# Side-chain replacements in a minibinder against a bacterial esterase

Target esterase: MSKALKRLAIIVLVLIANKNLCSAQDAARSQHTLAGEFRTHKQFHSRFLADDRDVIVYLPPGYDTDVKRLYPVLYLHDGQNLFDGATSFIPGQEWRVDENAQSLIQSGAIEPLIIVGVYNAGKARIDEYTPTRSAKYNMGGKADLYGRMLVEELKPFIDSHYRTKRDSRNTGLGGSSLGGLVSLYLGLKYPNVFGKLAVVSPSVFWDNRTIVRDVLNLNRKPSLRIWLDIGTHEGSSDEEHLQTAEDARLLHDALVAKGWRDGHDLSFFVAEGAIHNEQAWAARVEAILKFLFPRR

Starting minibinder, 77 residues: SSEEDDRAMALLAELYEVAEAAAEAGGKSPKLLAELERKAEEFIDHYEKNKDKLSFRFFVVMGDVLPALLKKVLPFA

In silico complex, binder last:
Amino acid sequence: MSKALKRLAIIVLVLIANKNLCSAQDAARSQHTLAGEFRTHKQFHSRFLADDRDVIVYLPPGYDTDVKRLYPVLYLHDGQNLFDGATSFIPGQEWRVDENAQSLIQSGAIEPLIIVGVYNAGKARIDEYTPTRSAKYNMGGKADLYGRMLVEELKPFIDSHYRTKRDSRNTGLGGSSLGGLVSLYLGLKYPNVFGKLAVVSPSVFWDNRTIVRDVLNLNRKPSLRIWLDIGTHEGSSDEEHLQTAEDARLLHDALVAKGWRDGHDLSFFVAEGAIHNEQAWAARVEAILKFLFPRR
Amino acid sequence: SSEEDDRAMALLAELYEVAEAAAEAGGKSPKLLAELERKAEEFIDHYEKNKDKLSFRFFVVMGDVLPALLKKVLPFA
């Protein structure tokens, strides 16, 4: 038994609590149940990644009765945080994607879709969700291997086990923070696979904003429909709030310079007052799904 | 704050590696438990000296590591 390990545990708990400045009322809402039908694939194995991960699949209303219908698919990173507060790191801290999707499909506001939640691999998340490696602490830079798992292993598995529309115009990729960064990175690398991107509060700062340079270095605009957003209060100080918002604006401007058009194939949403957490992102799910998967 | 962030991230990554090794050994390696304590002290010292200088970047990158680290350390705390 170690005093140092007890102090460490206390410090880590404080750091976790500070990340989630939302009230205990949000934690109490963790009794939220899953909406819709789900399938779980435990410990999905990859030849490219050191860690297996769970995959959870949301199925839209009518999936089991409309047996010939094919559906578009949205792949989302950080699958633990998508559907149920009971599976998230902080109870009640989840996107409620199932509840939003279910409601929007039933109202006819969006096209019925399959949503695939890819669980992150804990510490390996940093490596898997970043395009470049930090030599200082030997972390990062496995986004290409993660992309190979998605494209060469997971998508073929999903397409073979579910009734999917397999083309890029019917396949989305999305996530927040580092997941937003890797969504854009992989969307640019595989535009023939992922034609729709949800780039939520992306970590544009990574490696001196290399993602902005990647956009500016494009020879041709791929056929990608992009949702991009940022909250105005993402950071620990006013200076960080401004820098985080400016980073997202620089990314937006790079996309426009390369031919994306606001209101057509690009949406840039600035969420006034929003901080960097799952509850702020949950408030945007409706708009994200309406933009990427509108009803015809 | 960039240098303090980079050091904090490196220390936390090293700490996690040792915690993982100690857990894989089932808590039966006195060497790994001693190394875990030493790495914990090193991180705590850096954090307490620099906590006002750690940026949003640190929390974005390392935030998801923190719950996983806690789960690996609690059995030995």

The site spans the target's N-terminal helix and the body of the enzyme. Binder helix 1 lies against target K123, K136, Y137 and M139, and helix 2 follows the N-terminal helix. Helix 3 touches both regions, running from target H276, F205 and I126 to V12 and L5.

The structures and binding changes described here come from computation, and none has been measured. Each design is built on the incumbent, the best design so far, and compared with it. All replacements are in the binder.

## 1. L36H

With L36H, predicted affinity falls sharply. In the incumbent, binder L36 in helix 2 packs against target L5, whereas the variant has no reliable bound arrangement. A polar imidazole is probably a poor substitute for leucine at this nonpolar contact.

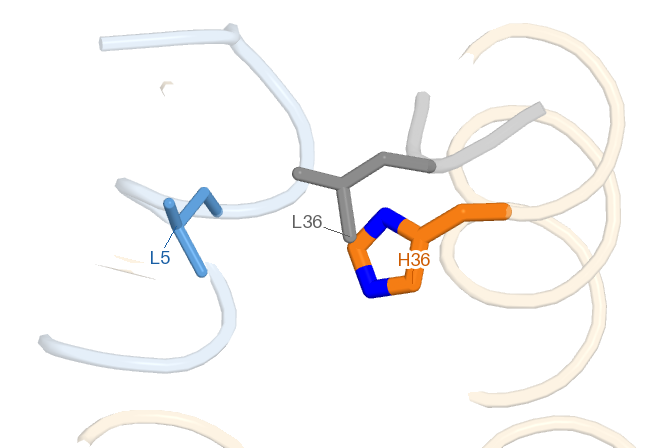
L36H beside target L5, with the old side chain in gray, the new one in orange and the target in blue. The close-ups each come from a single predicted structure, whose polar contacts are dashed; the text goes by what most predictions agree on, which may be fewer bonds.

## 2. Y16V, F56K, L74V

Combining Y16V, F56K and L74V makes predicted binding much weaker, and the binder cannot be placed with confidence. In the incumbent, binder Y16 rests on target K123, while F56 contacts target E234, G235 and H276 and makes a backbone hydrogen bond with E240. Binder L74 only grazes target A9. Losing the aromatic rings may be costly, but no replacement is isolated.

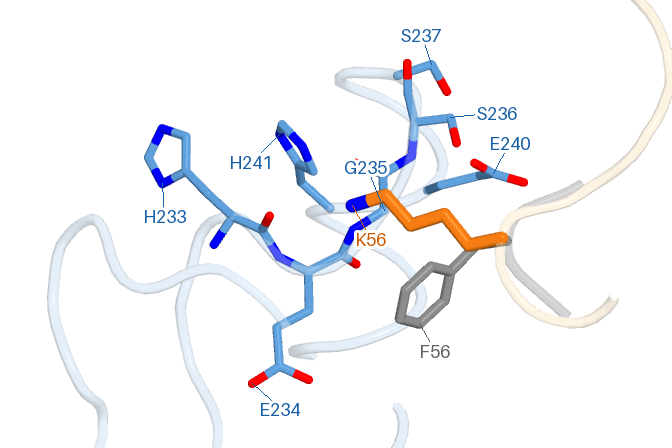
F56K, with the variant laid onto the earlier design's pose, near target E234, G235 and E240.

## 3. L15S, V60L, L70V

The design with L15S, V60L and L70V underperforms heavily in silico. Its position on the target is uncertain, so only the old contacts are known: binder L15 with target L8, V60 with target F205 and H276, and L70 with target A9 and L13. Added polarity or altered shape could disturb any of these.

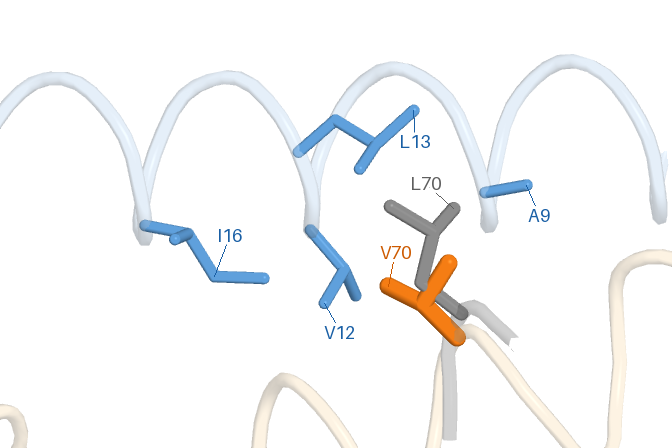
L70V among target A9, V12, L13 and I16.

## 4. M9A, A13S, E20K

Computed binding goes up substantially with M9A, A13S and E20K, all in helix 1. Binder A9 keeps methionine's contact with target Y137, while S13 merely brushes target Y137 and M139, where alanine lay against M139. Neither residue at position 20 holds a steady contact.

Elsewhere, binder V61 and M62 reach target Y137, and D5 gains a salt bridge to target K136. Binder A10 loses target Y137, V60 loses H276, and E17 loses its bridge to K123. The shorter side chain at position 9 may let Y137 settle against helix 3, though the credit cannot be divided. This design becomes the incumbent.

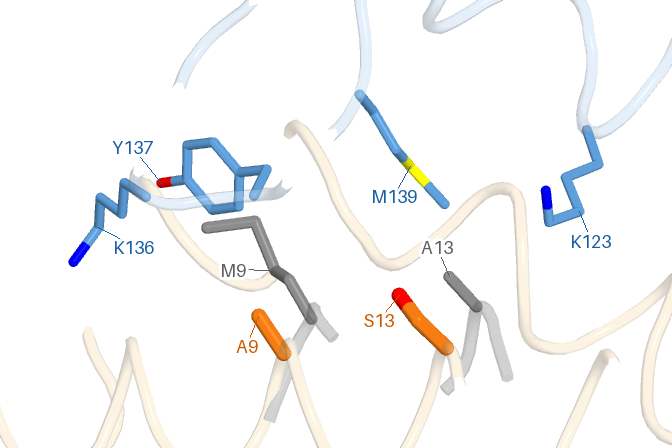
A13S and M9A near target K123, K136, Y137 and M139.

## 5. A77R

A77R leaves predicted affinity essentially unchanged. The binder's terminal alanine lightly touches target M1 and K6; arginine packs against M1, while binder E37 loses target L5. The chain end seems to have room for a long, charged residue without benefiting from it. The incumbent stays.

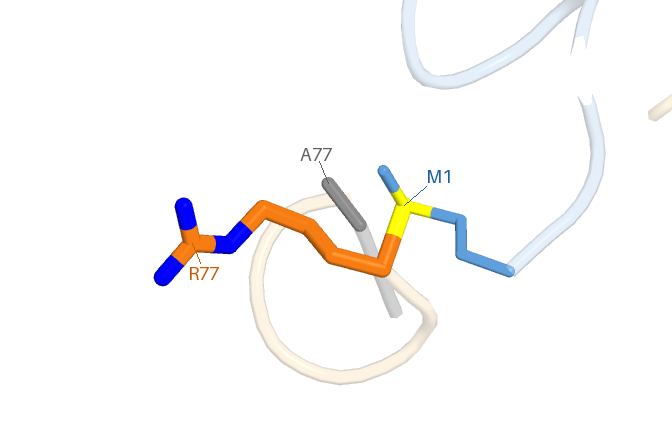
A77R next to target M1.

## 6. Y16T, E48L, L66M

Predicted binding is far weaker with Y16T, E48L and L66M, and no dependable complex emerges. Threonine removes the binder ring lying on target K123, and leucine cannot form E48's salt bridge to target R7. Methionine puts a more flexible chain where binder L66 meets target V12 and L15. Any of these could contribute.

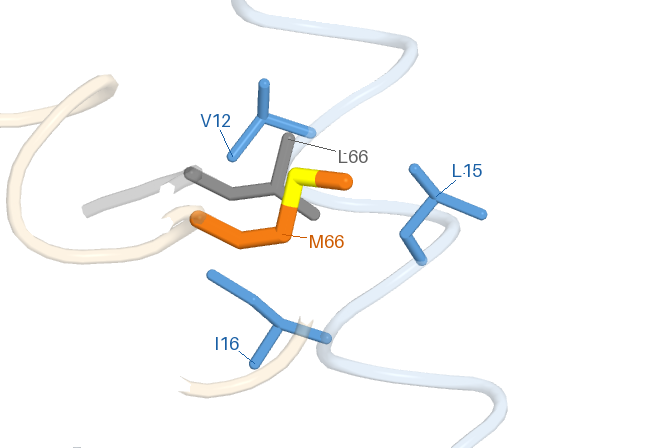
L66M facing target V12, L15 and I16.

## 7. D64S

D64S outperforms the incumbent in silico. Binder D64 in helix 3 forms a salt bridge with target R125 and touches I126, whereas serine simply packs against R125. Binder S13 gains a hydrogen bond to target K123, and E17 recovers its packing and salt bridge there. Binder D5 loses its bridge to target K136, and E37 and L69 lose target L5 and L8, respectively.

In the starting complex, binder D64 also sits close to target D78. Relief of that repulsion plausibly outweighs the lost bridge to R125. D64S is carried forward.

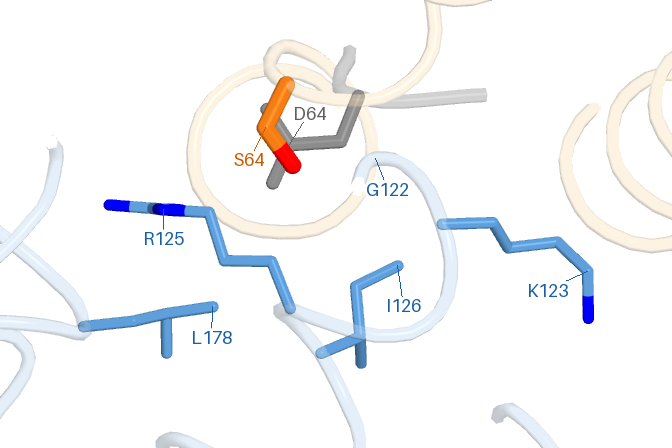
D64S near target K123, R125, I126 and L178.

## 8. V61A, L70R, K71G

V61A, L70R and K71G together send computed binding steeply down. Binder V61 contacts target I126, Y137, F205 and W206, of which alanine retains only Y137. Binder R70 keeps target V12 and L13 but gives up A9 and F89, and G71 loses lysine's contact with F89. Thinner packing along helix 3, with a charge on a nonpolar surface, is a likely explanation.

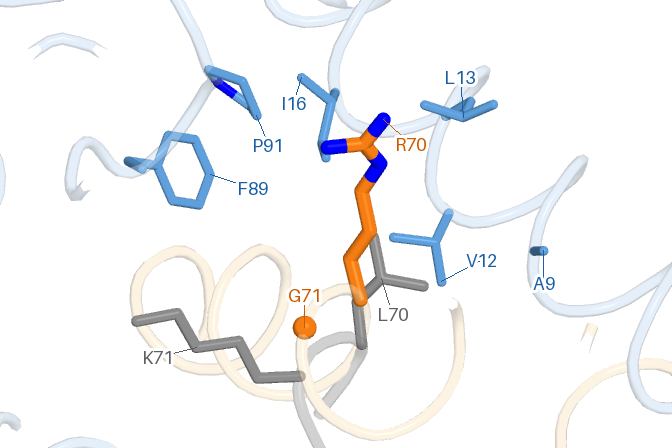
L70R and K71G near target A9, V12, L13 and F89.

## 9. Y16D, Y47M, L69F

Predicted affinity falls a long way with Y16D, Y47M and L69F. Binder D16 scarcely reaches target K123, on which tyrosine rests, and M47 keeps target L15 but loses I11. Binder F69 packs against target L8 and V12, where leucine only skims L8. The salt bridges from binder D6 to target K136 and binder K20 to target D51 also disappear. The added packing apparently fails to offset these losses.

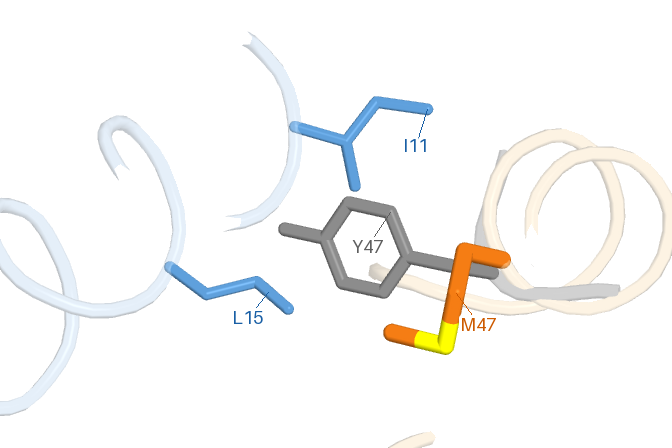
Y47M beside target I11 and L15.

## 10. R57K

With R57K, computed binding holds about level. Both binder side chains lie against target F205, but only arginine forms a salt bridge with target D247. That bridge appears to add little, and the packing may matter more. The incumbent keeps R57.

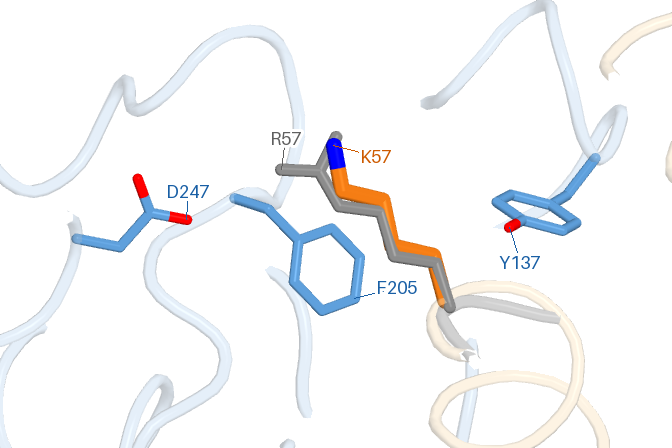
R57K near target Y137, F205 and D247.

## 11. S2W, Y16D, S55H

The S2W, Y16D and S55H design underperforms by a wide margin in silico. Binder W2 has no lasting contact, where serine grazes target K136. Binder D16 now both packs and forms a salt bridge with target K123, and H55 turns a faint contact with target E240 into packing and a hydrogen bond.

These local gains do not explain the result. Losses elsewhere may contribute: binder K20 parts from target D51, E48 from I11, and P67 from I16.

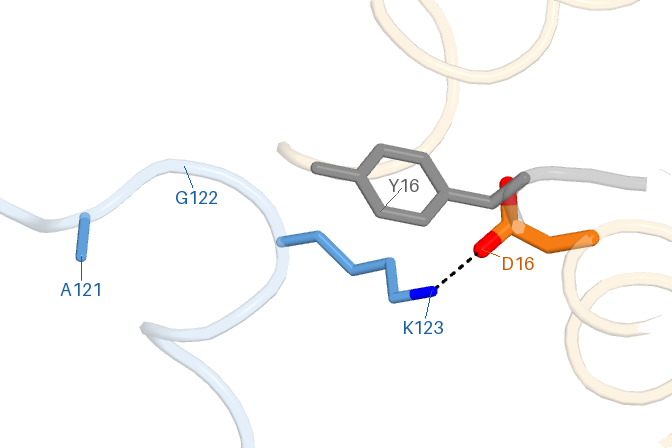
Y16D beside target A121, G122 and K123.

## 12. A9Q, L36I, L66E

A9Q, L36I and L66E make predicted binding considerably weaker. Binder Q9 stays on target Y137 and adds a hydrogen bond to its backbone, but I36 has much less contact with target L5 than leucine has. Binder E66 still lies against target V12 and L15, where shielding a carboxylate from water is probably costly. The hydrogen bond from binder S13 to target K123 and the bridge from K20 to target D51 also go.

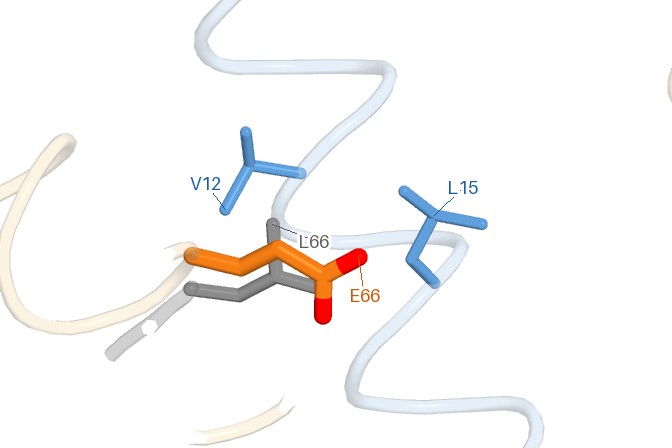
L66E against target V12 and L15.

## 13. E17D, L66F, A77V

Predicted affinity rises with E17D, L66F and A77V. Binder D17 keeps the salt bridge to target K123 without glutamate's packing. Binder F66 takes over leucine's contacts with target V12 and L15, and V77 reaches target K6 as well as L5. Binder L69 regains target L8, while E37 trades a hydrogen bond to target S2 for contact with M1.

Larger nonpolar side chains may cover the target's N-terminal helix better, although no replacement is tested alone. All three enter the new incumbent.

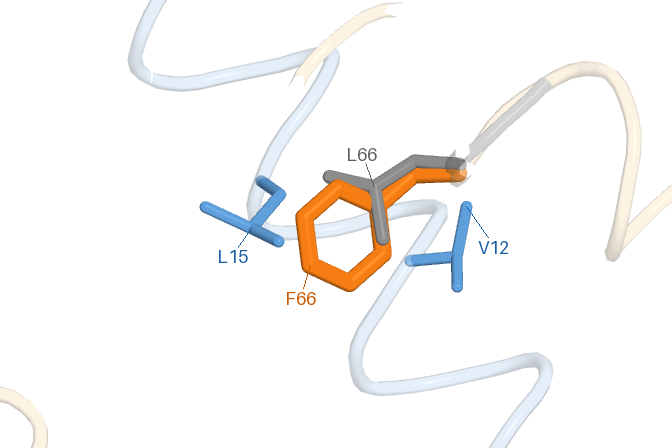
L66F against target V12 and L15.

## 14. L15D, L36F, F58P

Computed binding drops drastically with L15D, L36F and F58P, leaving no trustworthy placement. The replaced binder leucines, L15 and L36, pack against target L8 and L5, respectively, while F58 hardly touches target Y137. A charge at position 15, a bulkier ring at 36 or a proline distorting helix 3 could each be responsible.

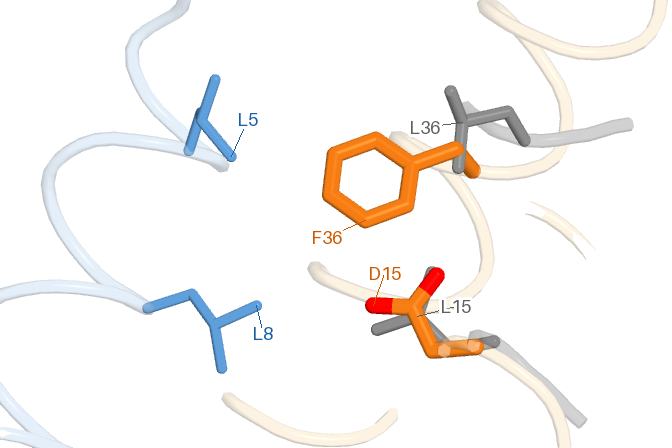
L36F and L15D near target L5 and L8.

## 15. Y16G, K20W, L74Y

With Y16G, K20W and L74Y, predicted binding is very much weaker. Binder G16 retains only a trace of contact with target K123. Binder W20 packs against K123 but gives up lysine's salt bridge to target D51, and Y74 meets target M1 in place of F89. Binder L36 also loses target L5. The new contacts seem not to compensate, and glycine may destabilize helix 1.

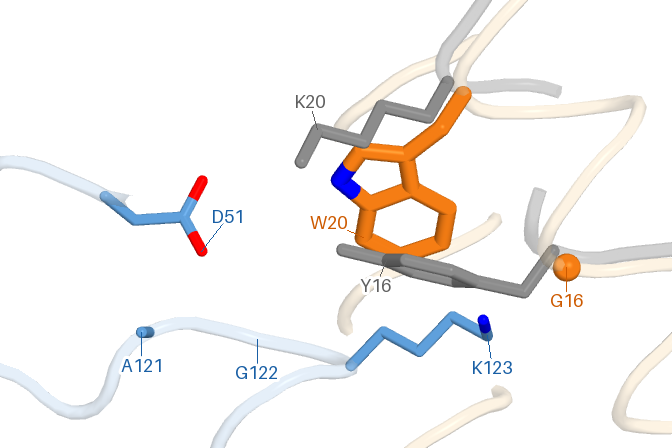
Y16G and K20W near target D51, A121, G122 and K123.

## 16. S64Y

S64Y performs on a par with the incumbent in silico. Tyrosine keeps serine's contact with target R125 and adds a hydrogen bond to target E278, while binder E37 loses target M1. Because neutral residues of such different sizes fare alike, the gain from D64S probably comes from removing the charge. The incumbent retains S64.

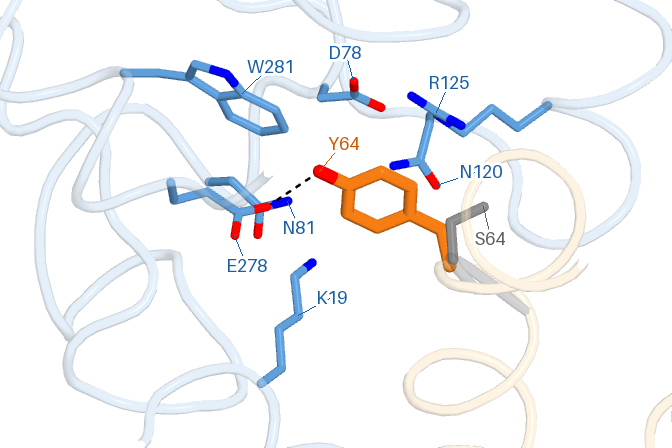
S64Y near target D78, R125, E278 and W281.

## The resulting design and what the target favors

Design 13 is the best overall, carrying M9A, A13S, E17D, E20K, D64S, L66F and A77V. Its modelled interface is confident, and its predicted binding is much stronger than that of the starting design.

Final sequence: SSEEDDRAAALLSELYDVAKAAAEAGGKSPKLLAELERKAEEFIDHYEKNKDKLSFRFFVVMGSVFPALLKKVLPFV

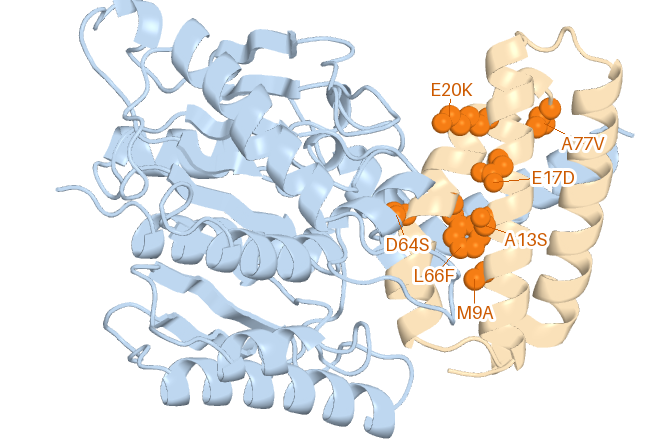
The whole final complex, with the target in pale blue, the binder in pale orange and side chains that differ from the start as orange spheres.

The predictions favor a nonpolar surface along the target's N-terminal helix, supplied by binder L15, L36, F43, I44, Y47, F66, L69, L70 and V77. Against the enzyme body, they favor hydrophobic binder F56, V60, V61 and M62, which together cover target I126, Y137, F205, W206 and H276. Most of this evidence comes from contacts and combined replacements; L36 has the most direct support.

In binder helix 1, the favored pattern is alanine at 9 against target Y137, with S13, Y16 and an acidic residue at 17 around target K123. Every design that replaces Y16 underperforms in silico, though always with other changes. Complementary charges border the interface: binder D5 and D6 face target K136, K20 faces target D51, and E48 faces target R7. Binder position 64 does best with a neutral residue, while 57 accepts arginine or lysine and 77 tolerates a charge.

The predictions argue against aspartate at binder position 64 and histidine at 36. More tentatively, they disfavor charges at 15, 66 and 70, a smaller side chain at 61, and giving up established packing for an extra hydrogen bond or salt bridge.